A lone phenylalanine is the only aromatic residue at this site on the gamma subunit of mitochondrial ATP synthase (ATPC) from Arabidopsis thaliana. Around it, helices, strands and loops display a mixture of aliphatic, polar and charged side chains.

The target sequence: ISTQVVRNRMKSVKNIQKITKAMKMVAASKLRAVQGRAENSRGLWQPFTALLGDNPSIDVKKSVVVTLSSDKGLCGGINSTVVKVSRALYKLNAGPEKEVQFVIVGEKAKAIMFRDSKNDIVLSVTELNKNPLNYAQVSVLADDILKNVEFDALRIVYNKFHSVVAFLPTVSTVLSPEIIEKESEIGGKLGELDSYEIEGGETKGEILQNLAEFQFSCVMFNAVLENACSEMGARMSAMDSSSRNAGEMLDRLTLTYNRTRQASITTELIEIISGASALEAAK

The starting binder, a nanobody: EVQLVESGGGVVQPGRSLRLSCAASGFTFSDYAMHWVRQAPGKGLEWIGNIYYSGSTFYNPSLKSLVTISRDDSTNTLYLQMNSLRAEDTAIYYCARLPKYYSWSGTRLSFDYWGKGTLVTVSS

Backbone model:
Amino acid sequence: ISTQVVRNRMKSVKNIQKITKAMKMVAASKLRAVQGRAENSRGLWQPFTALLGDNPSIDVKKSVVVTLSSDKGLCGGINSTVVKVSRALYKLNAGPEKEVQFVIVGEKAKAIMFRDSKNDIVLSVTELNKNPLNYAQVSVLADDILKNVEFDALRIVYNKFHSVVAFLPTVSTVLSPEIIEKESEIGGKLGELDSYEIEGGETKGEILQNLAEFQFSCVMFNAVLENACSEMGARMSAMDSSSRNAGEMLDRLTLTYNRTRQASITTELIEIISGASALEAAK
Amino acid sequence: EVQLVESGGGVVQPGRSLRLSCAASGFTFSDYAMHWVRQAPGKGLEWIGNIYYSGSTFYNPSLKSLVTISRDDSTNTLYLQMNSLRAEDTAIYYCARLPKYYSWSGTRLSFDYWGKGTLVTVSS
Repeated sequence: ISTQVVRNRMKSVKNIQKITKAMKMVAASKLRAVQGRAENSRGLWQPFTALLGDNPSIDVKKSVVVTLSSDKGLCGGINSTVVKVSRALYKLNAGPEKEVQFVIVGEKAKAIMFRDSKNDIVLSVTELNKNPLNYAQVSVLADDILKNVEFDALRIVYNKFHSVVAFLPTVSTVLSPEIIEKESEIGGKLGELDSYEIEGGETKGEILQNLAEFQFSCVMFNAVLENACSEMGARMSAMDSSSRNAGEMLDRLTLTYNRTRQASITTELIEIISGASALEAAK
Repeated sequence: EVQLVESGGGVVQPGRSLRLSCAASGFTFSDYAMHWVRQAPGKGLEWIGNIYYSGSTFYNPSLKSLVTISRDDSTNTLYLQMNSLRAEDTAIYYCARLPKYYSWSGTRLSFDYWGKGTLVTVSS
């Protein structure tokens, strides 16, 4: 190994270290911008889920799995985790006279699932986070899903943000108005709604539809924000690890450089001495 | 280039059935969701239903019992079977391609390619 080869490797590793440190700082900035919003949005849908029900084990004929992933990589296991959970949900809910379809958000889950689940993917959306995330934008996406996908249960798979070193794979289930109404006849919490006067001539069915649509929009908004936070946290961790590994490699290459340089100097000295003496060539 | 060509329209008596075809070319048909949309004279567009490459179908609830959408990926052909036709079914019928993979722009999902349409007239 020549001194120049080692030096070139050191330069490459140093550049990688600089790039990963910069990527870590960008991810940290993006995380700060969205973290509070994700945490605050957790409360938006919980009262509606308590009212309308959230039964991830409910046996339905048509399940739709909404898989949230990132558009960019280098974020640890964020994307592979949601794919694994989505595939597990497929196995649990697919069968004779049972249908499972996928809606995929984000390039990374699409790329993975295209290999073996292509025929079950009914919709795939990328670049959701290219624009600033807000409720209005996510609610338009949620409405497009509701209008293009028929379901009994939607299961939203995402990574709930806990910290920069921890994310929790999470499934949030939203039931169709028809399933909610059927469950309320068995004595669900929806019976509390019957004790209130319904204004404006709306039927119970119309009210359930509006509540279910709002619930889905709120759950989607929180899930998208949570997954964005988890992505940024995982990217920070991945970039920190890559930068540390680059630093360790640079340290090892520095030792190799010094050893190679010393060996080169020693060889030159032996050649000079050998040539000058002509009697004691050490070769 | 992407092309969608509808056929099978014409004059048909009320109560009869009719099958429309849409020949697709210029893209990998098996990768795309396909839709049927119609426009009655003097009215706006009415979505009939779709079929994803997975075989999953979704229909306009008001038409669900009257129509069936199917596809043949080996011939790149989309089909619309209509039964018990009525005068209000008189319309230009279009096939349309939904982008299966799209970049979010903050606006509603829309079709990227349409056929020229085929006229169905239901009259005695």

All structures and changes in binding here come from computation, not experiment. Numbering runs sequentially along each chain rather than by an antibody scheme. Each trial alters the incumbent, the best design so far, beginning with a nanobody that cannot be placed reliably on the target.

## Trial 1: D31R

Does D31R reduce binding to the target? No, it is predicted to increase it. The binder now adopts a definite pose, yet its new Arg31, in CDR1, makes no lasting contact, so the contacts leave the gain unexplained. This variant becomes the incumbent.

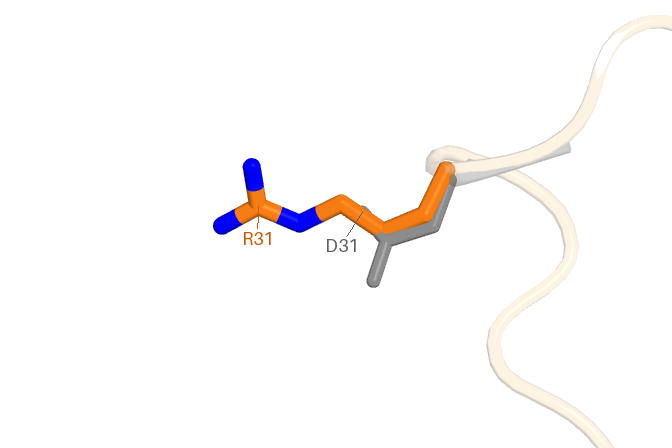
D31R, with the old binder laid onto the new pose, the old side chain gray and the new one orange; target residues, blue in close-ups, are too distant to appear. The close-ups each come from a single predicted structure, whose polar contacts are dashed; only those that persist from model to model count as bonds in the text.

## Trial 2: S103K and S110D

Do S103K and S110D do anything to binding at all? Yes, they greatly strengthen predicted binding. In CDR3, Ser103 hydrogen-bonds to target Thr126, whereas the longer, positive Lys103 lies against target Glu127 and forms a salt bridge. Binder position 110 has no stable contact before or after. The charge pair is a plausible cause, though this trial cannot separate the substitutions. Both are carried forward.

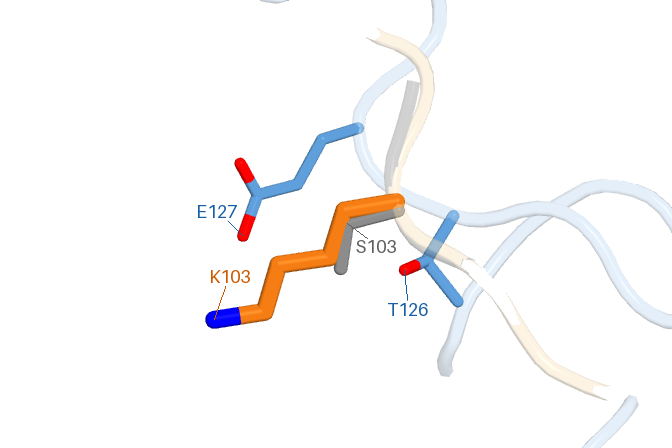
S103K beside target Thr126 and Glu127.

## Trial 3: K103S

With K103S, would the binder hold the target more firmly? No, less firmly, according to the prediction. The salt bridge to target Glu127 gives way to a hydrogen bond with Thr126, and the pose moves. Binder Asn50 and Tyr52 lose hydrogen bonds to the target backbone, while new contacts include a salt bridge from binder Arg31 to target Glu99. Lys103 itself therefore appears to help in this design, and it stays.

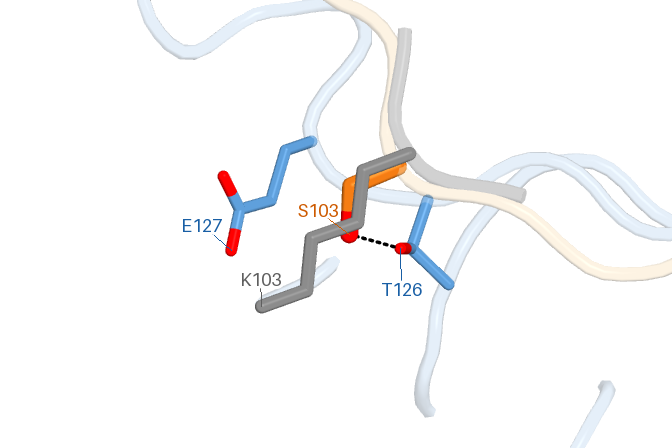
K103S with target Thr126 and Glu127.

## Trial 4: R31D, F58Y and D110E

Is the combination of R31D, F58Y and D110E something I'd regret ordering? Probably, since computed binding gets worse. Binder Arg31 only grazes target Asp31's would-be neighbour, Asn119, and Asp31 finds no partner. Binder positions 58, in CDR2, and 110, in CDR3, have no steady contact in either form. The contacts do not account for the loss, and the incumbent stands.

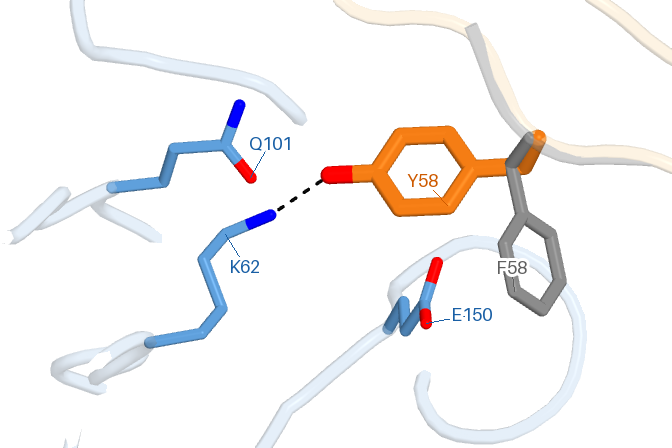
F58Y near target Lys62, Gln101 and Glu150, with the old binder laid onto the new pose.

## Trial 5: R31D, S105E and D110S

How would you describe the impact of R31D, S105E and D110S on binding? Most likely negative, though the prediction is uncertain. None of the new residues, in CDR1 and CDR3, engages the target. Elsewhere, binder Asn50 loses its hydrogen bond to the backbone of target Lys147, and binder Tyr52 loses those to target Leu146 and Val149. Any harm thus seems indirect, and none of the substitutions is kept.

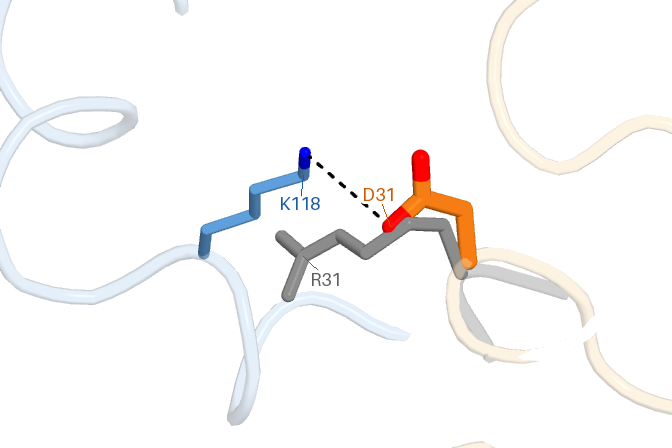
R31D near target Lys118, with the old binder superposed on the new pose.

## Trial 6: K100Y

Does the K100Y variant bind less well than the incumbent? Yes, it is predicted to bind far less well. Lys100 in CDR3 rests against target Val122, and its backbone hydrogen-bonds to that of target Ser124, in a strand. With tyrosine, the binder has no reliable placement. A bulky, rigid ring may not fit where the backbones must approach so closely. Lys100 stays.

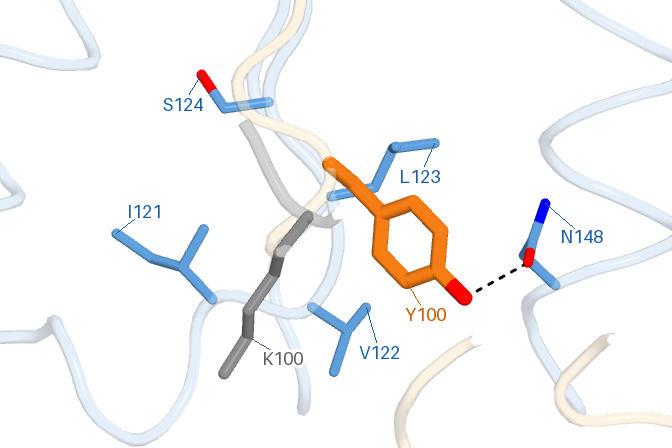
K100Y among target Ile121, Val122, Leu123, Ser124 and Asn148.

## Trial 7: K103S and L109E

Do K103S and L109E reduce binding? Yes, they reduce modelled binding. Binder position 103 again trades target Glu127 for Thr126. Leu109 in CDR3 leans on target Asp144 and hydrogen-bonds to it through the binder backbone, while Glu109 does neither. The pose shifts, and binder Asn50 and Tyr52 lose their hydrogen bonds to the target backbone. Since K103S alone is already unfavorable, L109E cannot be blamed. The incumbent remains.

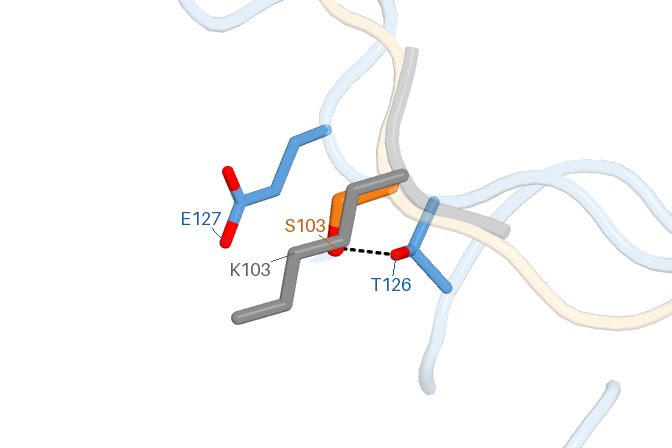
K103S next to target Thr126 and Glu127.

## Trial 8: L98F and L109E

Do L98F and L109E make any difference to binding? Yes, they are predicted to strengthen it. In CDR3, Leu98 touches only target Asn148, but Phe98 spans from Leu123 on the target's strand to Asp144 and Asn148 on its helix. Binder Glu109 merely brushes target Asp144, giving up the leucine's closer contact. Binder His35 gains a hydrogen bond to target Asn148, and binder Tyr52 and Phe58 settle against target Lys147.

The broad ring plausibly fills the space between strand and helix better, although it is not tested alone. Both substitutions enter the incumbent.

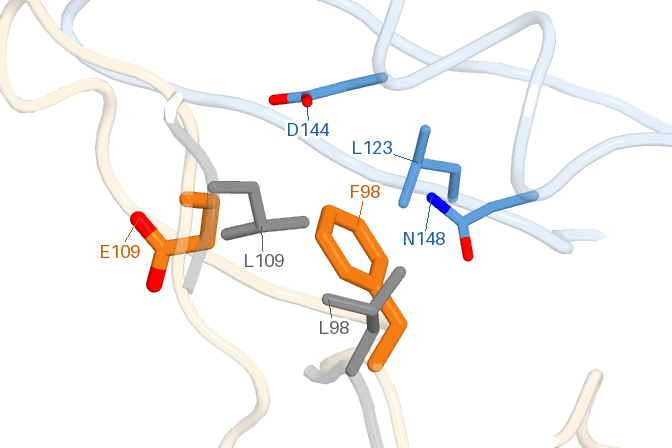
L98F and L109E with target Leu123, Asp144 and Asn148.

## Trial 9: R31D, F98L and E109L

Would R31D, F98L and E109L give a firmer hold? No, the expected hold is weaker. Binder Leu109 recovers its contacts with target Asp144, but binder Leu98 scarcely reaches target Asn148 and loses the ring's other packing. Binder Asp31 lacks the hydrogen bond that Arg31 now makes to the backbone of target Asn119. Contacts from binder His35, Phe58 and Tyr102 also disappear. This fits a useful role for Phe98 without isolating it, and the incumbent is retained.

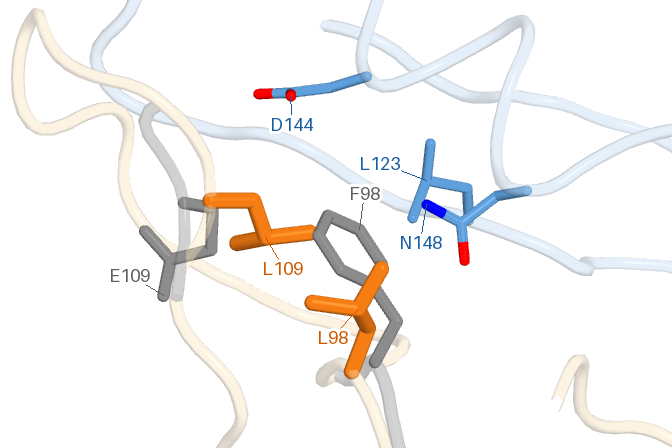
F98L and E109L with target Leu123, Asp144 and Asn148.

## Trial 10: K100S

Would I regret ordering K100S, binding-wise? Not really, as predicted binding is about unchanged. Binder Ser100 gives up the packing against target Val122 but keeps the backbone hydrogen bond with Ser124. Its neighbour Tyr101 exchanges contact with target Phe114 for Thr126. Set beside K100Y, this suggests that backbone pairing matters more here than the lysine's charge or length. With nothing gained, Lys100 stays.

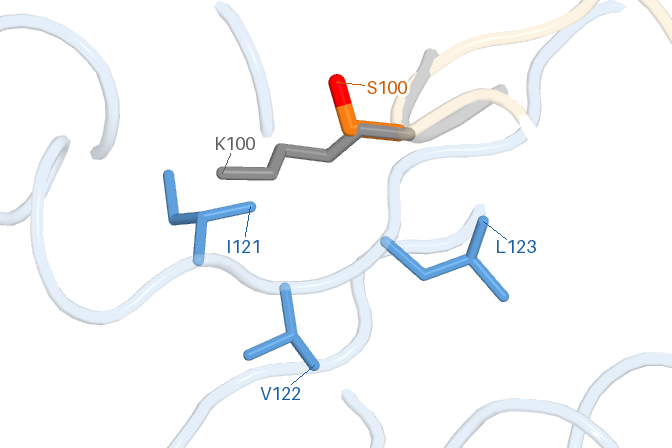
K100S beside target Ile121, Val122 and Leu123.

## Trial 11: R31D and Y113V

What is the impact of R31D and Y113V on binding? Negligible, the prediction suggests. Binder position 31 loses its hydrogen bond to the backbone of target Asn119, and position 113, at the end of CDR3, makes no lasting contact as either residue. Small changes elsewhere, including binder Ala33 settling against target Asn148, may compensate. Arg31 looks dispensable at this stage, but the incumbent is unchanged.

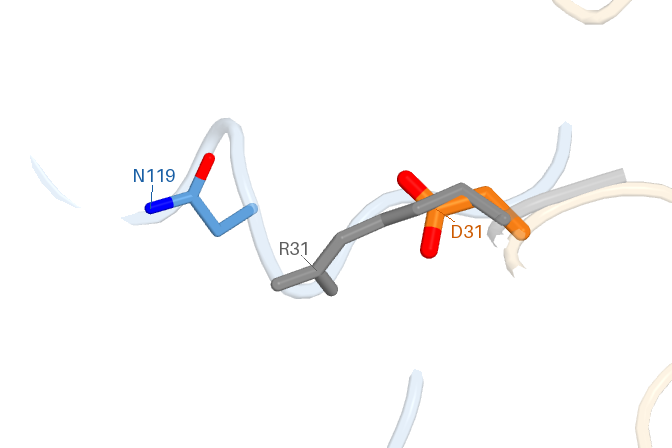
R31D near target Asn119, with the old binder laid onto the new pose.

## Trial 12: R31D and A33T

Does the variant with R31D and A33T bind less well than the incumbent? No, it is computed to bind better. In CDR1, Ala33 hardly reaches target Asn148, whereas Thr33 packs against it and hydrogen-bonds to its backbone. Binder Tyr53 also gains a hydrogen bond to the backbone of target Glu150, while the bonds from binder Arg31 to target Asn119 and binder Trp104 to target Gln137 are lost.

Threonine offers both a hydroxyl and extra packing surface, making it the likelier contributor, though it is not tried alone. Both substitutions are carried forward.

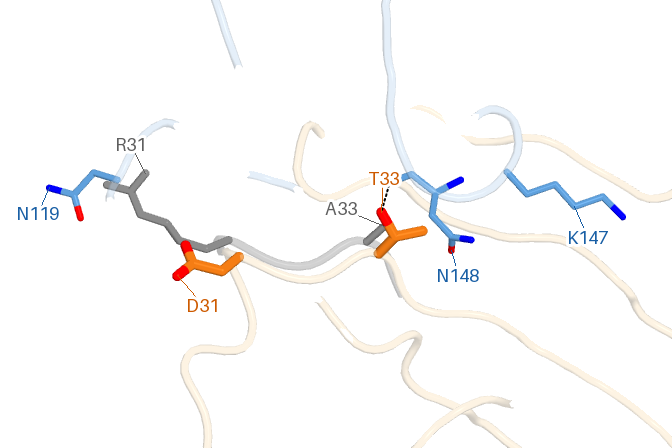
A33T and R31D with target Asn119, Lys147 and Asn148.

## Trial 13: K103S

Does K103S reduce the binding of this incumbent? No, predicted binding holds. Binder Ser103 again replaces the salt bridge to target Glu127 with a hydrogen bond to Thr126, and binder Tyr53 slips off target Val122. This time, however, the pose is preserved. The added contacts around target Asn148 may make the salt bridge less necessary. The incumbent keeps Lys103.

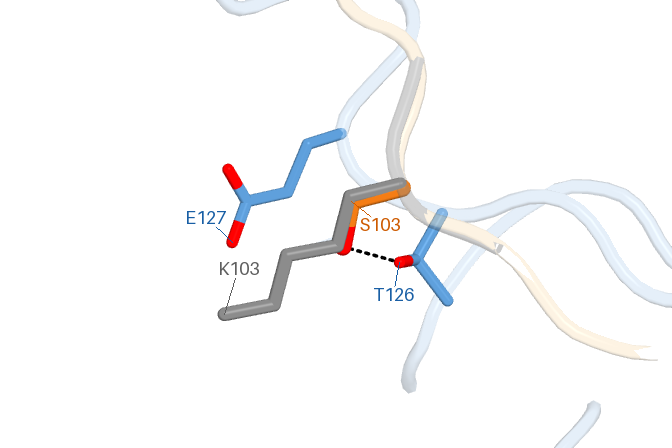
K103S alongside target Thr126 and Glu127.

## Trial 14: K103S, D110S and Y113V

Do K103S, D110S and Y113V do anything to binding? Not really, the combination is modelled as neutral. Binder position 103 makes the same exchange of target Glu127 for Thr126. Binder Ser110 skims target Asp144, where Asp110 had no steady contact, and binder position 113 stays uninvolved. Binder Lys100 loses its packing on target Val122 at no evident cost. These CDR3 positions seem tolerant in this setting, and the incumbent stands.

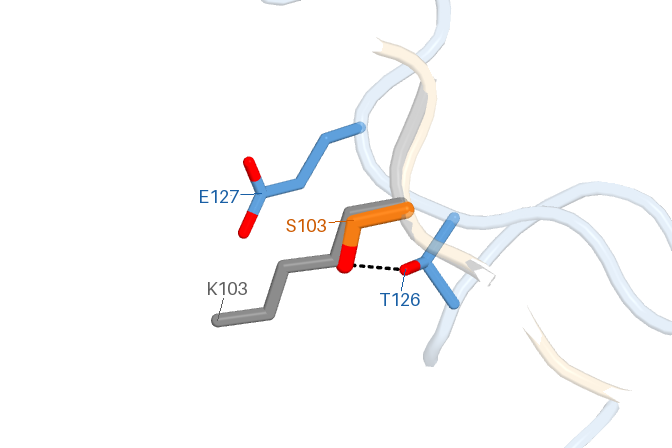
K103S shown with target Thr126 and Glu127.

## What this target wants

The best design overall comes from trial 12 and differs from the start by A33T, L98F, S103K, L109E and S110D. It is predicted to bind far better than the starting nanobody, with moderate confidence in the interface.

Its sequence: EVQLVESGGGVVQPGRSLRLSCAASGFTFSDYTMHWVRQAPGKGLEWIGNIYYSGSTFYNPSLKSLVTISRDDSTNTLYLQMNSLRAEDTAIYYCARFPKYYKWSGTREDFDYWGKGTLVTVSS

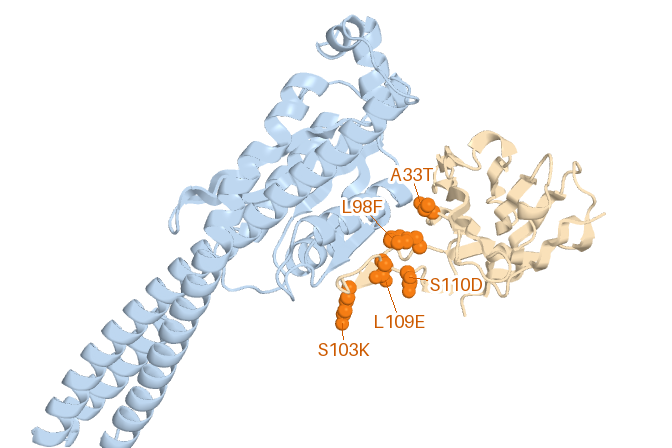
The whole final complex, with the target pale blue, the binder pale orange and the side chains that differ from the start as orange spheres.

The predictions favor a CDR3 that pairs with the target's strand, using the backbones of binder Lys100, Tyr102 and Trp104 against target Ser124 and Thr126. Aromatic side chains add packing: binder Tyr101 on target Phe114, Tyr102 on target Leu123 and Val125, and Trp104 on target Leu128, Val140 and Leu141. Binder position 100 accepts lysine or serine. Lysine at 103 complements target Glu127, though serine does about as well in the best design.

They also favor a close fit around target Asn148, with an aromatic ring at binder position 98, a small hydrogen-bonding side chain at 33 and histidine at 35. The substitutions at 98 and 33 each arrive with another, so their separate worth is inferred. In CDR2, Asn50, Tyr52, Tyr53, Ser54 and Ser56 offer hydrogen bonds along target Leu146 to Glu150, while Arg108 in CDR3 forms salt bridges with target Asp143 and Asp144.

Binder positions 31, 110 and 113 offer little direct contact, although changes involving them can still affect the outcome. The predictions argue against tyrosine at 100, against changes that cost Asn50 and Tyr52 their hydrogen bonds to the target backbone and, less certainly, against shrinking Phe98 to leucine.